# Fitting antibody loops to RecX

How could an antibody grip a surface that mixed charges, polar amides and aromatic rings? Polar groups needed partners to replace the water they lost, while the rings called for close packing. This was the problem posed by the regulatory protein RecX from Cytophagales.

Target sequence: MNKEALKKAANFCAYQERTHHEVKEKLMEVGVYGDDSEEIVVWLIENNYLNEERFAKVFAGSKFRQKHWGRLKIRQELKLRKLSEYCIKAGMAEINDEDYMDTLLKIIDKKAHSLKGENPMMLKQKLVRYALSKGFENDLVWQTVNEILKS

Starting antibody Fv: VH: EVQLVESGGGLVKPGGSLRLSCAASGFTLNDYMMHWVRQTPEKRLEWVATILAGSDITYFPDSVKGRFTISRDNAKNSLYLQMNSLRAEDTAVYYCARFPNRQNYLGGVYDSVWGQGTTVTVSS VL: DIVMTQTPLSLSVTPGQPASISCKSSQRLVGSSIDNLLNWYLQKPGQSPQLLIYYASNRASGVPDRFSGSGSGTDFTLKISRVEAEDVGVYYCMQTREPPVTFGGGTKVEIK

Co-folded model of the target and the binder:
């Protein structure tokens, strides 16, 4: 096993959660491929430096709390990072349904205040487009927008 | 009360050696990635060593690689920096430190702890 | 290695006035999780560095809300909305996006 590559990969994982793909890319940068790369990845998993279920949980939680991403966007981004369906489901479980609905309400309400003076039809359409772009489910978005605009 | 206390600094001639110690209290050193950082007389901060949590995996910049080693004694909850072949440019205040990072079983470490520093002067 | 460049090198501020410090990195500090791995420290006279802001914009525990961090990618800013006498010292940015860890050159903040 390449000891210097192992140290670099372990240090890389210690600062942030990583995916298997991301670690293999880092190893390629220092000339480590194939079976040698897989050996290091296995070592990192066995020593708890690398864990894709943990990655998914941290990713989903942080993107929801910090960026206010909805579940559809979070799921899409985890799939792009080549995570398994099992890991994606584990990650999505970090998002409490009550917090999810509260956040959706908050971001729509904040956006509505920034769009003062719009006619009611344009306001509704802009709020829906905004919330959908954040990755929230269509039915939840329409229900929430309609509820906010009744008051 | 989380605390780090460095010791072992002093005046040494070029080519000499020193061993710095860092005693930790209020937390278990082995649970955290730990570092040595030095501050030059010009007040620049330079990272010089890392030891990873729960392991003997270490990492160094090229400027000190092969001359410095970092170690941990879990029984004493202490971190060490062995400095060999010292040069004038190694003159600095040396801190042991814990940085913000994401750790696998704690969900993240969102604080930072530094000791008071220990002064190393390398001079003829 | 990621080079961290701070501006200005020094700053003299009237008490109660705002202050702003820039930190630019030679590479993007965003990781796979989209967090910006940029931290801000204050070193008060005669003390060791203390954490103010982690991950570009999050205040560390006990840090007054007059301190705020912003920015992403390669451009980051630390703002003090109203500078107080206790804010005097040298401010450093630090990246942990990838090894080796690197620091900005520091910004000295003084009271006029």
């Amino acid at each position: 096993m390449n000891k210097e590559a192992l140290k670099k990969a372990a240090n890389f994982c210690a600062y942030q959660e990583r995916t298997h793909h991301e670690v293999k890319e880092k190893l390629m940068e220092v000339g480590v491929y194939g079976d040698d790369s897989e050996e290091i990845v296995v070592w990192l998993i066995e020593n708890n430096y690398l864990n894709e279920e943990r990655f998914a949980k941290v990713f989903a939680g942080s993107k929801f709390r910090q960026k206010h991403w909805g579940r559809l966007k979070i799921r899409q981004e985890l799939k792009l990072r080549k995570l398994s369906e099992y890991c994606i489901k584990a990650g999505m479980a970090e998002i409490n349904d009550e917090d999810y609905m509260d956040t959706l309400l908050k971001i729509i309400d904040k956006k509505a205040h920034s769009l003062k003076g719009e006619n009611p039809m344009m306001l509704k359409q802009k709020l829906v487009r905004y919330a959908l772009s954040k990755g929230f489910e269509n039915d939840l978005v329409w229900q929430t927008v309609n509820e906010i605009l009744k008051s | 009360e989380v605390q780090l206390v460095e010791s072992g600094g002093g005046l040494v001639k070029p080519g000499g050696s020193l061993r710095l110690s860092c005693a930790a209290s209020g937390f278990t050193l082995n649970d955290y990635m730990m570092h040595w950082v030095r501050q030059t007389p010009e007040k620049r901060l330079e990272w010089v060593a890392t030891i990873l949590a729960g392991s003997d995996i270490t990492y160094f910049p090229d400027s000190v690689k092969g001359r410095f080693t970092i170690s941990r004694d879990n029984a004493k909850n202490s971190l060490y920096l062995q400095m060999n072949s010292l040069r004038a440019e190694d003159t600095a205040v040396y801190y042991c430190a814990r940085f913000p990072n994401r750790q696998n079983y704690l969900g993240g470490v969102y604080d930072s702890v530094w000791g008071q520093g220990t002064t190393v002067t390398v001079s003829s | 290695d990621i080079v961290m460049t701070q501006t200005p090198l020094s700053l003299s501020v009237t008490p109660g006035q705002p202050a702003s410090i820039s930190c630019k990195s030679s590479q993007r500090l965003v990781g796979s999780s989209i967090d910006n791995l940029l931290n801000w420290y204050l070193q008060k006279p005669g003390q060791s560095p203390q954490l103010l802001i982690y991950y570009a914009s999050n205040r560390a525990s006990g840090v007054p809300d007059r301190f705020s961090g912003s920015g992403s990618g390669t451009d980051f800013t630390l703002k003090i909305s109203r500078v107080e006498a206790e804010d005097v010292g040298v401010y450093y940015c630090m990246q942990t996006r990838e090894p080796p860890v690197t620091f900005g050159g520091g910004t000295k903040v003084e009271i006029k």

Nobody measured binding here; every structure and outcome came from a computational prediction. Antibody residues are marked heavy or light, all others belong to the target, and numbering is sequential along each chain.

## The loops around the target's Y15 and Q16

Design 1, light S32R in CDR-L1, was predicted to diminish binding sharply. The serine had hydrogen-bonded to E22, rested against F55 and reached R81 through its backbone. Arginine may have been too large, but the variant could not be placed reliably.

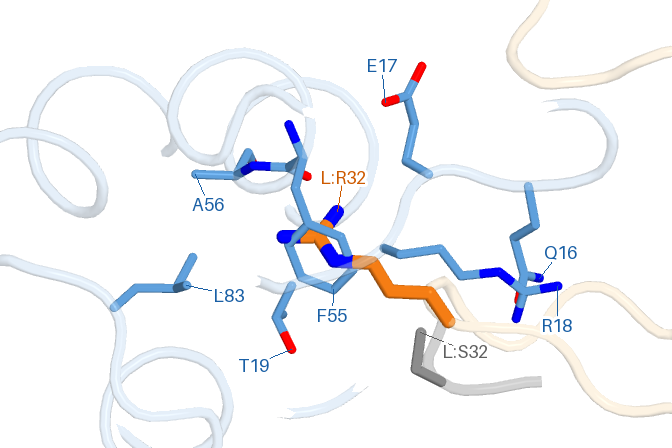
Light S32R overlaid on the earlier pose near Q16, R18 and F55, with the old side chain gray, the new one orange and target residues blue. Each close-up shows one of several predicted models, with close polar atoms joined by dashes; the description keeps to bonds found in a majority of the models.

Design 2, heavy R102G in CDR-H3, was expected to be a much stronger binder and became the best design so far. Arginine had leaned on Q16, whereas glycine made no lasting contact. But look at its neighbours: heavy N101 gained a hydrogen bond to the A14 backbone, heavy Q103 bonded to E17, and heavy L106 met A14. Shedding the long side chain probably let the loop settle.

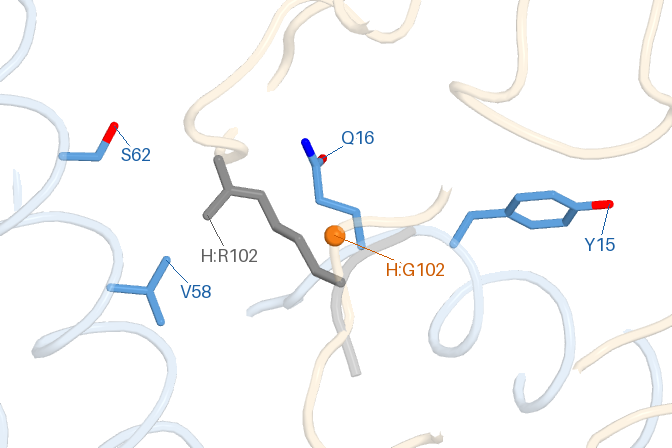
Heavy R102G with target Y15, Q16, V58 and S62.

Design 3 added light P99G in CDR-L3, and the modelled interaction got stronger, so the mutation stayed. Proline had packed against N11 and F12; glycine only grazed N11 and Y15. Elsewhere, heavy A53 and S55 gained hydrogen bonds to Y49, and the heavy T58 backbone bonded to K7. Perhaps the extra room let the heavy chain sit better.

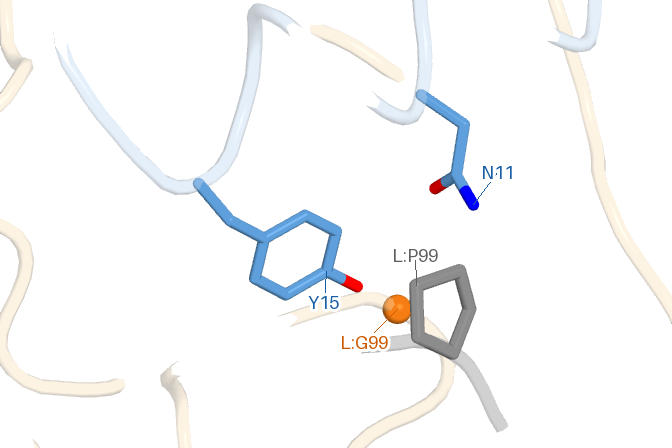
Light P99G near target N11 and Y15, with the old binder overlaid on the new pose.

## CDR-H2 and the helix bearing K7 and N11

Design 4, heavy T58P in CDR-H2, was a far poorer predicted binder. The backbone hydrogen bond to K7 disappeared, as did the bond from heavy N101 to A14. Proline's ring plausibly restricted the backbone geometry needed here.

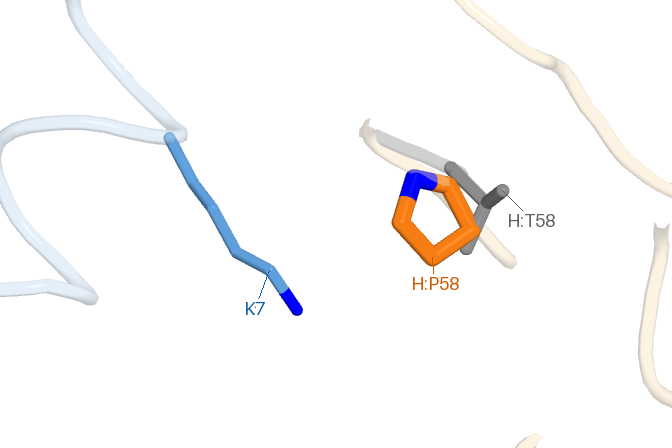
Heavy T58P beside target K7.

Design 5 combined heavy Y59R/N101D with light S32A/G99L, and the modelled interaction got much weaker. Heavy Y59 had packed against K7 and N11 and bonded to their backbones; arginine held only N11. Heavy D101 bonded to Q16 instead of A14, light A32 lacked the hydroxyl for E22, and light L99 pressed against Y15. The whole pose shifted, and no single mutation could be blamed.

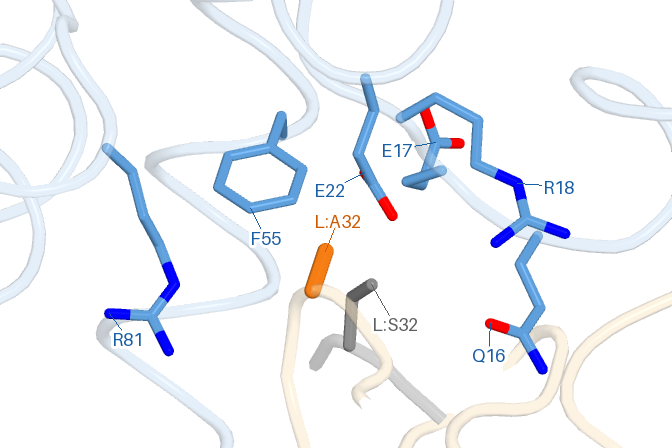
Light S32A with target Q16, E22, F55 and R81.

Design 6, heavy S55Y/Y59E with light D35S/G99T, was expected to be a far weaker binder. It removed side chains that had hydrogen-bonded to Y49, K7 and N11, along with the aspartate that formed salt bridges with K63 and K67. It also put a branched residue near Y15. Without a trustworthy pose, these remained only suspects.

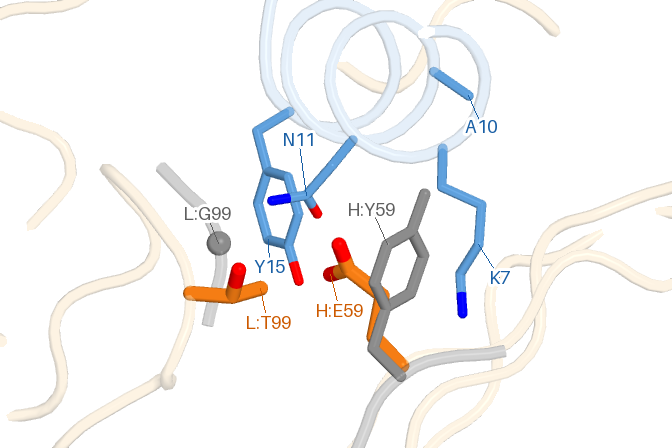
Heavy Y59E and light G99T overlaid on the earlier pose near target K7, A10, N11 and Y15.

## CDR-L1 and the patch around F55

Design 7, light S33V, was predicted to boost binding and became the best design so far. Serine had touched F59, while valine spread across F55, V58 and F59, and the backbone hydrogen bond moved from S62 to K63. A nonpolar side chain seemed to suit this greasy patch better than a hydroxyl.

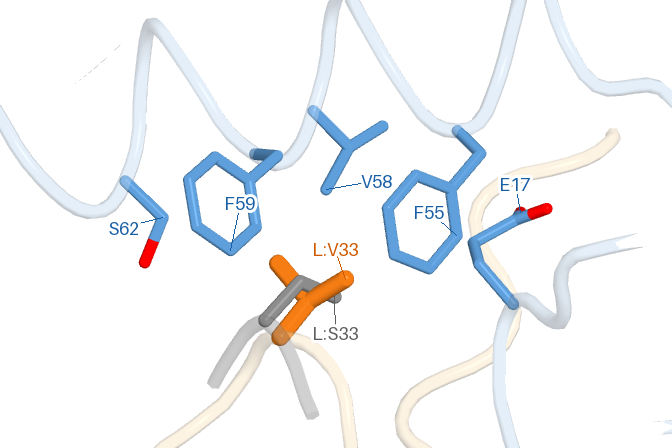
Light S33V with target F55, V58, F59 and S62.

## CDR-H3, CDR-L3 and their neighbours

Design 8, heavy Y105S, left predicted binding about the same and was not kept. Tyrosine had hydrogen-bonded to N48 and lain against both N48 and R54. Serine retained only R54, suggesting that the N48 contact contributed little.

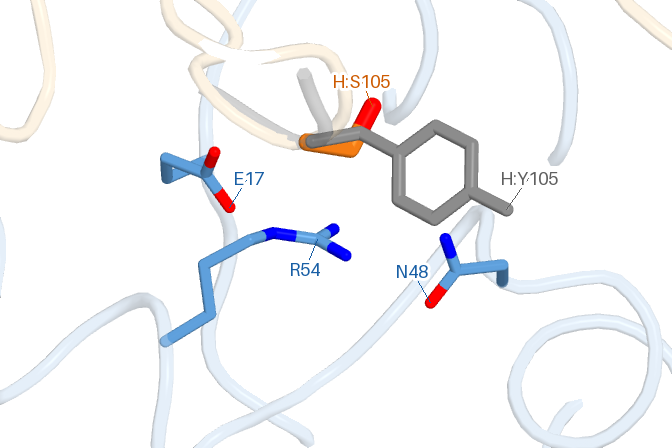
Heavy Y105S with target E17, N48 and R54.

Design 9, heavy G102N, was a comparable predicted binder, so glycine stayed. A backbone-to-backbone hydrogen bond with Y15 gave way to a bond from asparagine to the E17 backbone, while heavy Q103 and N104 lost contacts. The gain and losses may have cancelled.

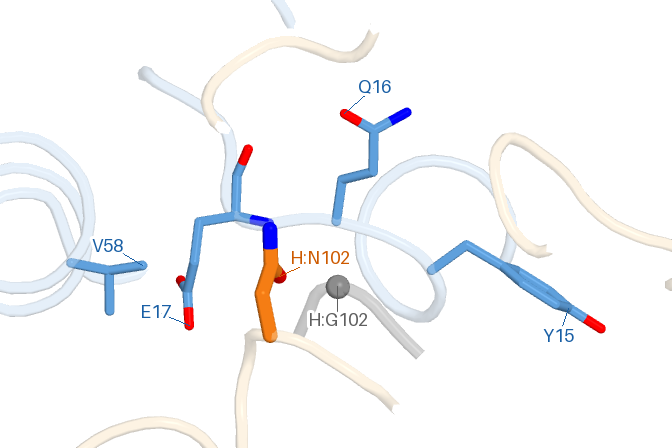
Heavy G102N with target Y15, Q16, E17 and V58.

In design 10, light R97Y, the modelled interaction hardly changed, and arginine remained. Both residues bonded to Q16 through their backbone. The ring added packing against Q16, apparently to little effect.

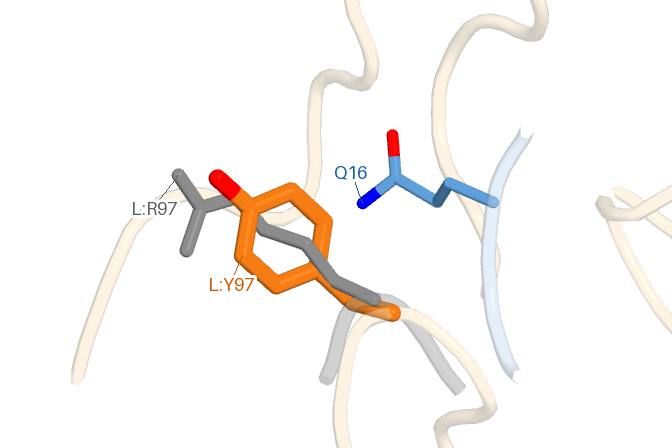
Light R97Y beside target Q16.

Design 11, heavy M33V with light S32Y/R97N/V101Y, was predicted to diminish binding greatly. In CDR-H1, heavy V33 kept methionine's contact with Y15 but lost A14. Light Y32 lay against E22 and F55 without serine's hydrogen bonds to Q16 and E22. Light N97 bonded to Q16 and light Y101 to N11, evidently without compensating. The result fitted a preference for light S32 but did not isolate it.

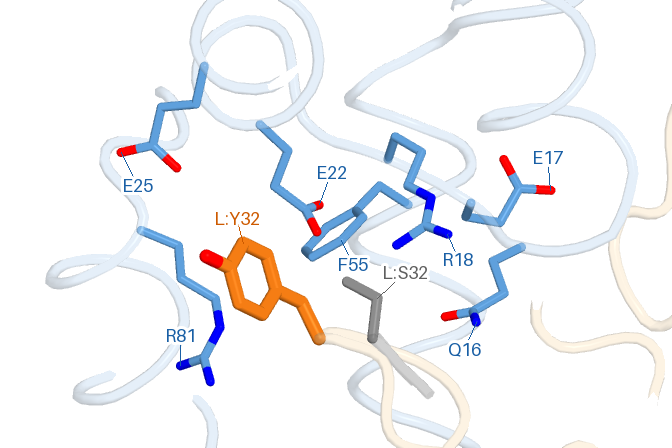
Light S32Y with target Q16, E22, F55 and R81.

## The aromatic flanks and the polar centre

Design 12, heavy S55V with light V33A/Y55L/T96N, was a better predicted binder, and all four mutations were carried forward. Heavy V55 traded serine's hydrogen bond to Y49 for packing against W43, N47 and Y49. Light A33 still covered F55, V58 and F59, its backbone now bonding to S62. Light position 55, in CDR-L2, had no persistent contact before or after, and light position 96 only brushed Y15. The new valine packing was a plausible cause, though it was never tested alone.

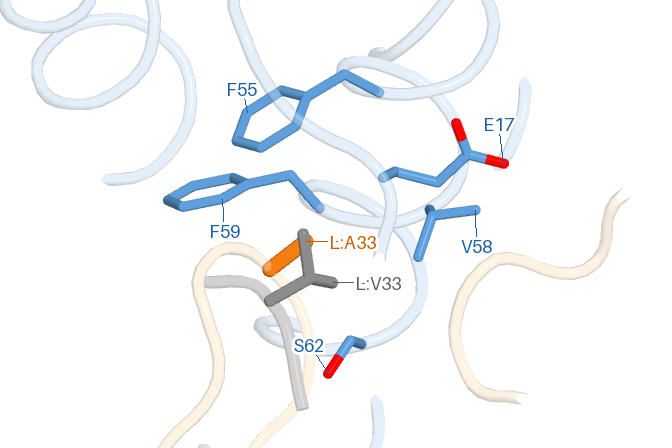
Light V33A with target F55, V58, F59 and S62.

Design 13, light N96D, was expected to bind about equally well and was set aside. Amide and acid alike merely skimmed Y15, which may explain the indifference to charge, although heavy Q103 lost its bond to the Y49 backbone.

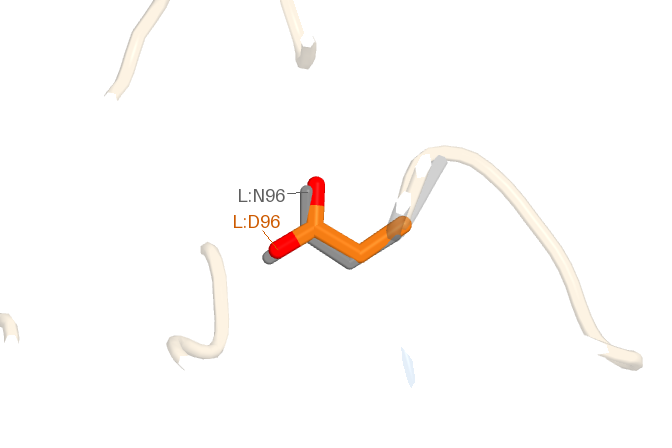
Light N96D, with no target residue close enough to draw.

Design 14, light R97K, made no appreciable difference to predicted binding, so arginine stayed. Lysine preserved the backbone hydrogen bond to Q16, as tyrosine had, again suggesting that the side chain mattered little.

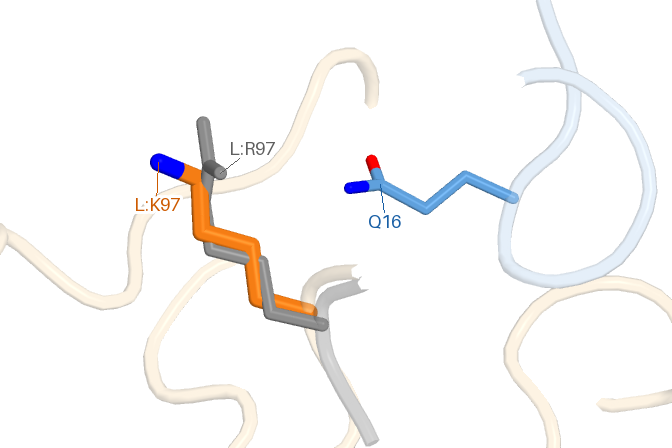
Light R97K beside target Q16.

With design 15, heavy I57W and light G31S/N96H/G99Y, the modelled interaction got far weaker. Locally, contacts grew: heavy W57 reached beyond W43 to L6, K7 and A10, light S31 and H96 engaged Q16, and light Y99 packed against N11 and Y15. Yet hydrogen bonds vanished between light position 99 and N11, heavy T58 and K7, heavy Y59 and N11, and heavy Q103 and C13. The combined bulk may have pried that network apart.

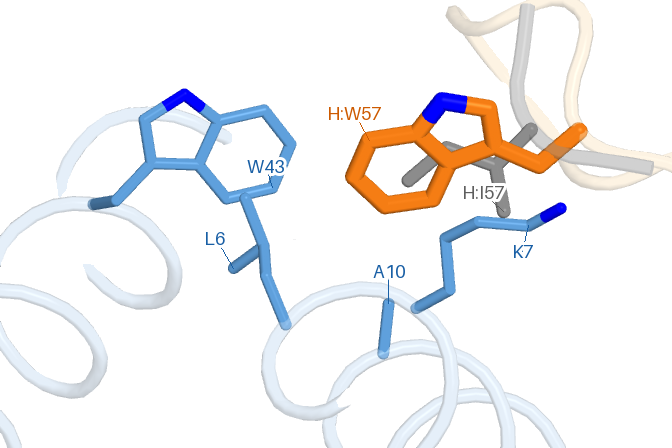
Heavy I57W with target L6, K7, A10 and W43.

## The whole interface

The overall best was design 12, a far better predicted binder than the start. It carried heavy S55V/R102G and light S33A/Y55L/T96N/P99G.

Its sequence: VH: EVQLVESGGGLVKPGGSLRLSCAASGFTLNDYMMHWVRQTPEKRLEWVATILAGVDITYFPDSVKGRFTISRDNAKNSLYLQMNSLRAEDTAVYYCARFPNGQNYLGGVYDSVWGQGTTVTVSS VL: DIVMTQTPLSLSVTPGQPASISCKSSQRLVGSAIDNLLNWYLQKPGQSPQLLIYLASNRASGVPDRFSGSGSGTDFTLKISRVEAEDVGVYYCMQNREGPVTFGGGTKVEIK

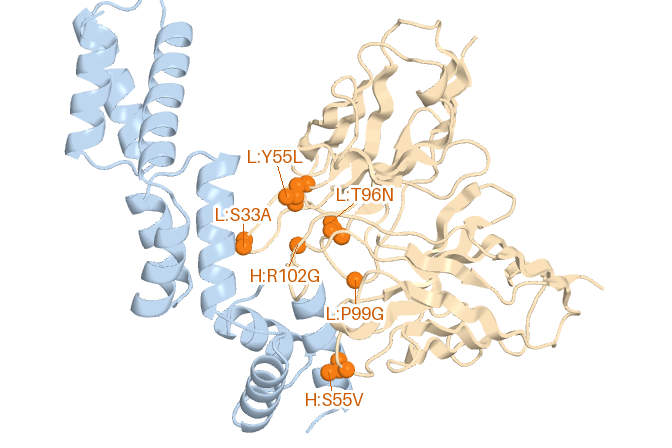
The final complex, with the target pale blue, the binder pale orange and side chains that differ from the start as orange spheres.

So what did RecX want? On the flanks, the predictions favored compact nonpolar side chains: valine or alanine at light 33 against F55, V58 and F59, and, less certainly, valine at heavy 55 against W43 and Y49. In the centre they favored room for backbone hydrogen bonds, with glycine at light 99 and glycine or asparagine at heavy 102.

The leading designs also kept light S32 for E22, heavy Y59 for K7 and N11, and the acidic light D35 for K63 and K67, although the latter two were only mutated in combinations. Light 96, light 97 and heavy 105 tolerated the single mutations tried. The predictions argued against proline at heavy 58, arginine at light 32 or heavy 102, and bulky combinations that bought packing at the expense of the central hydrogen bonds.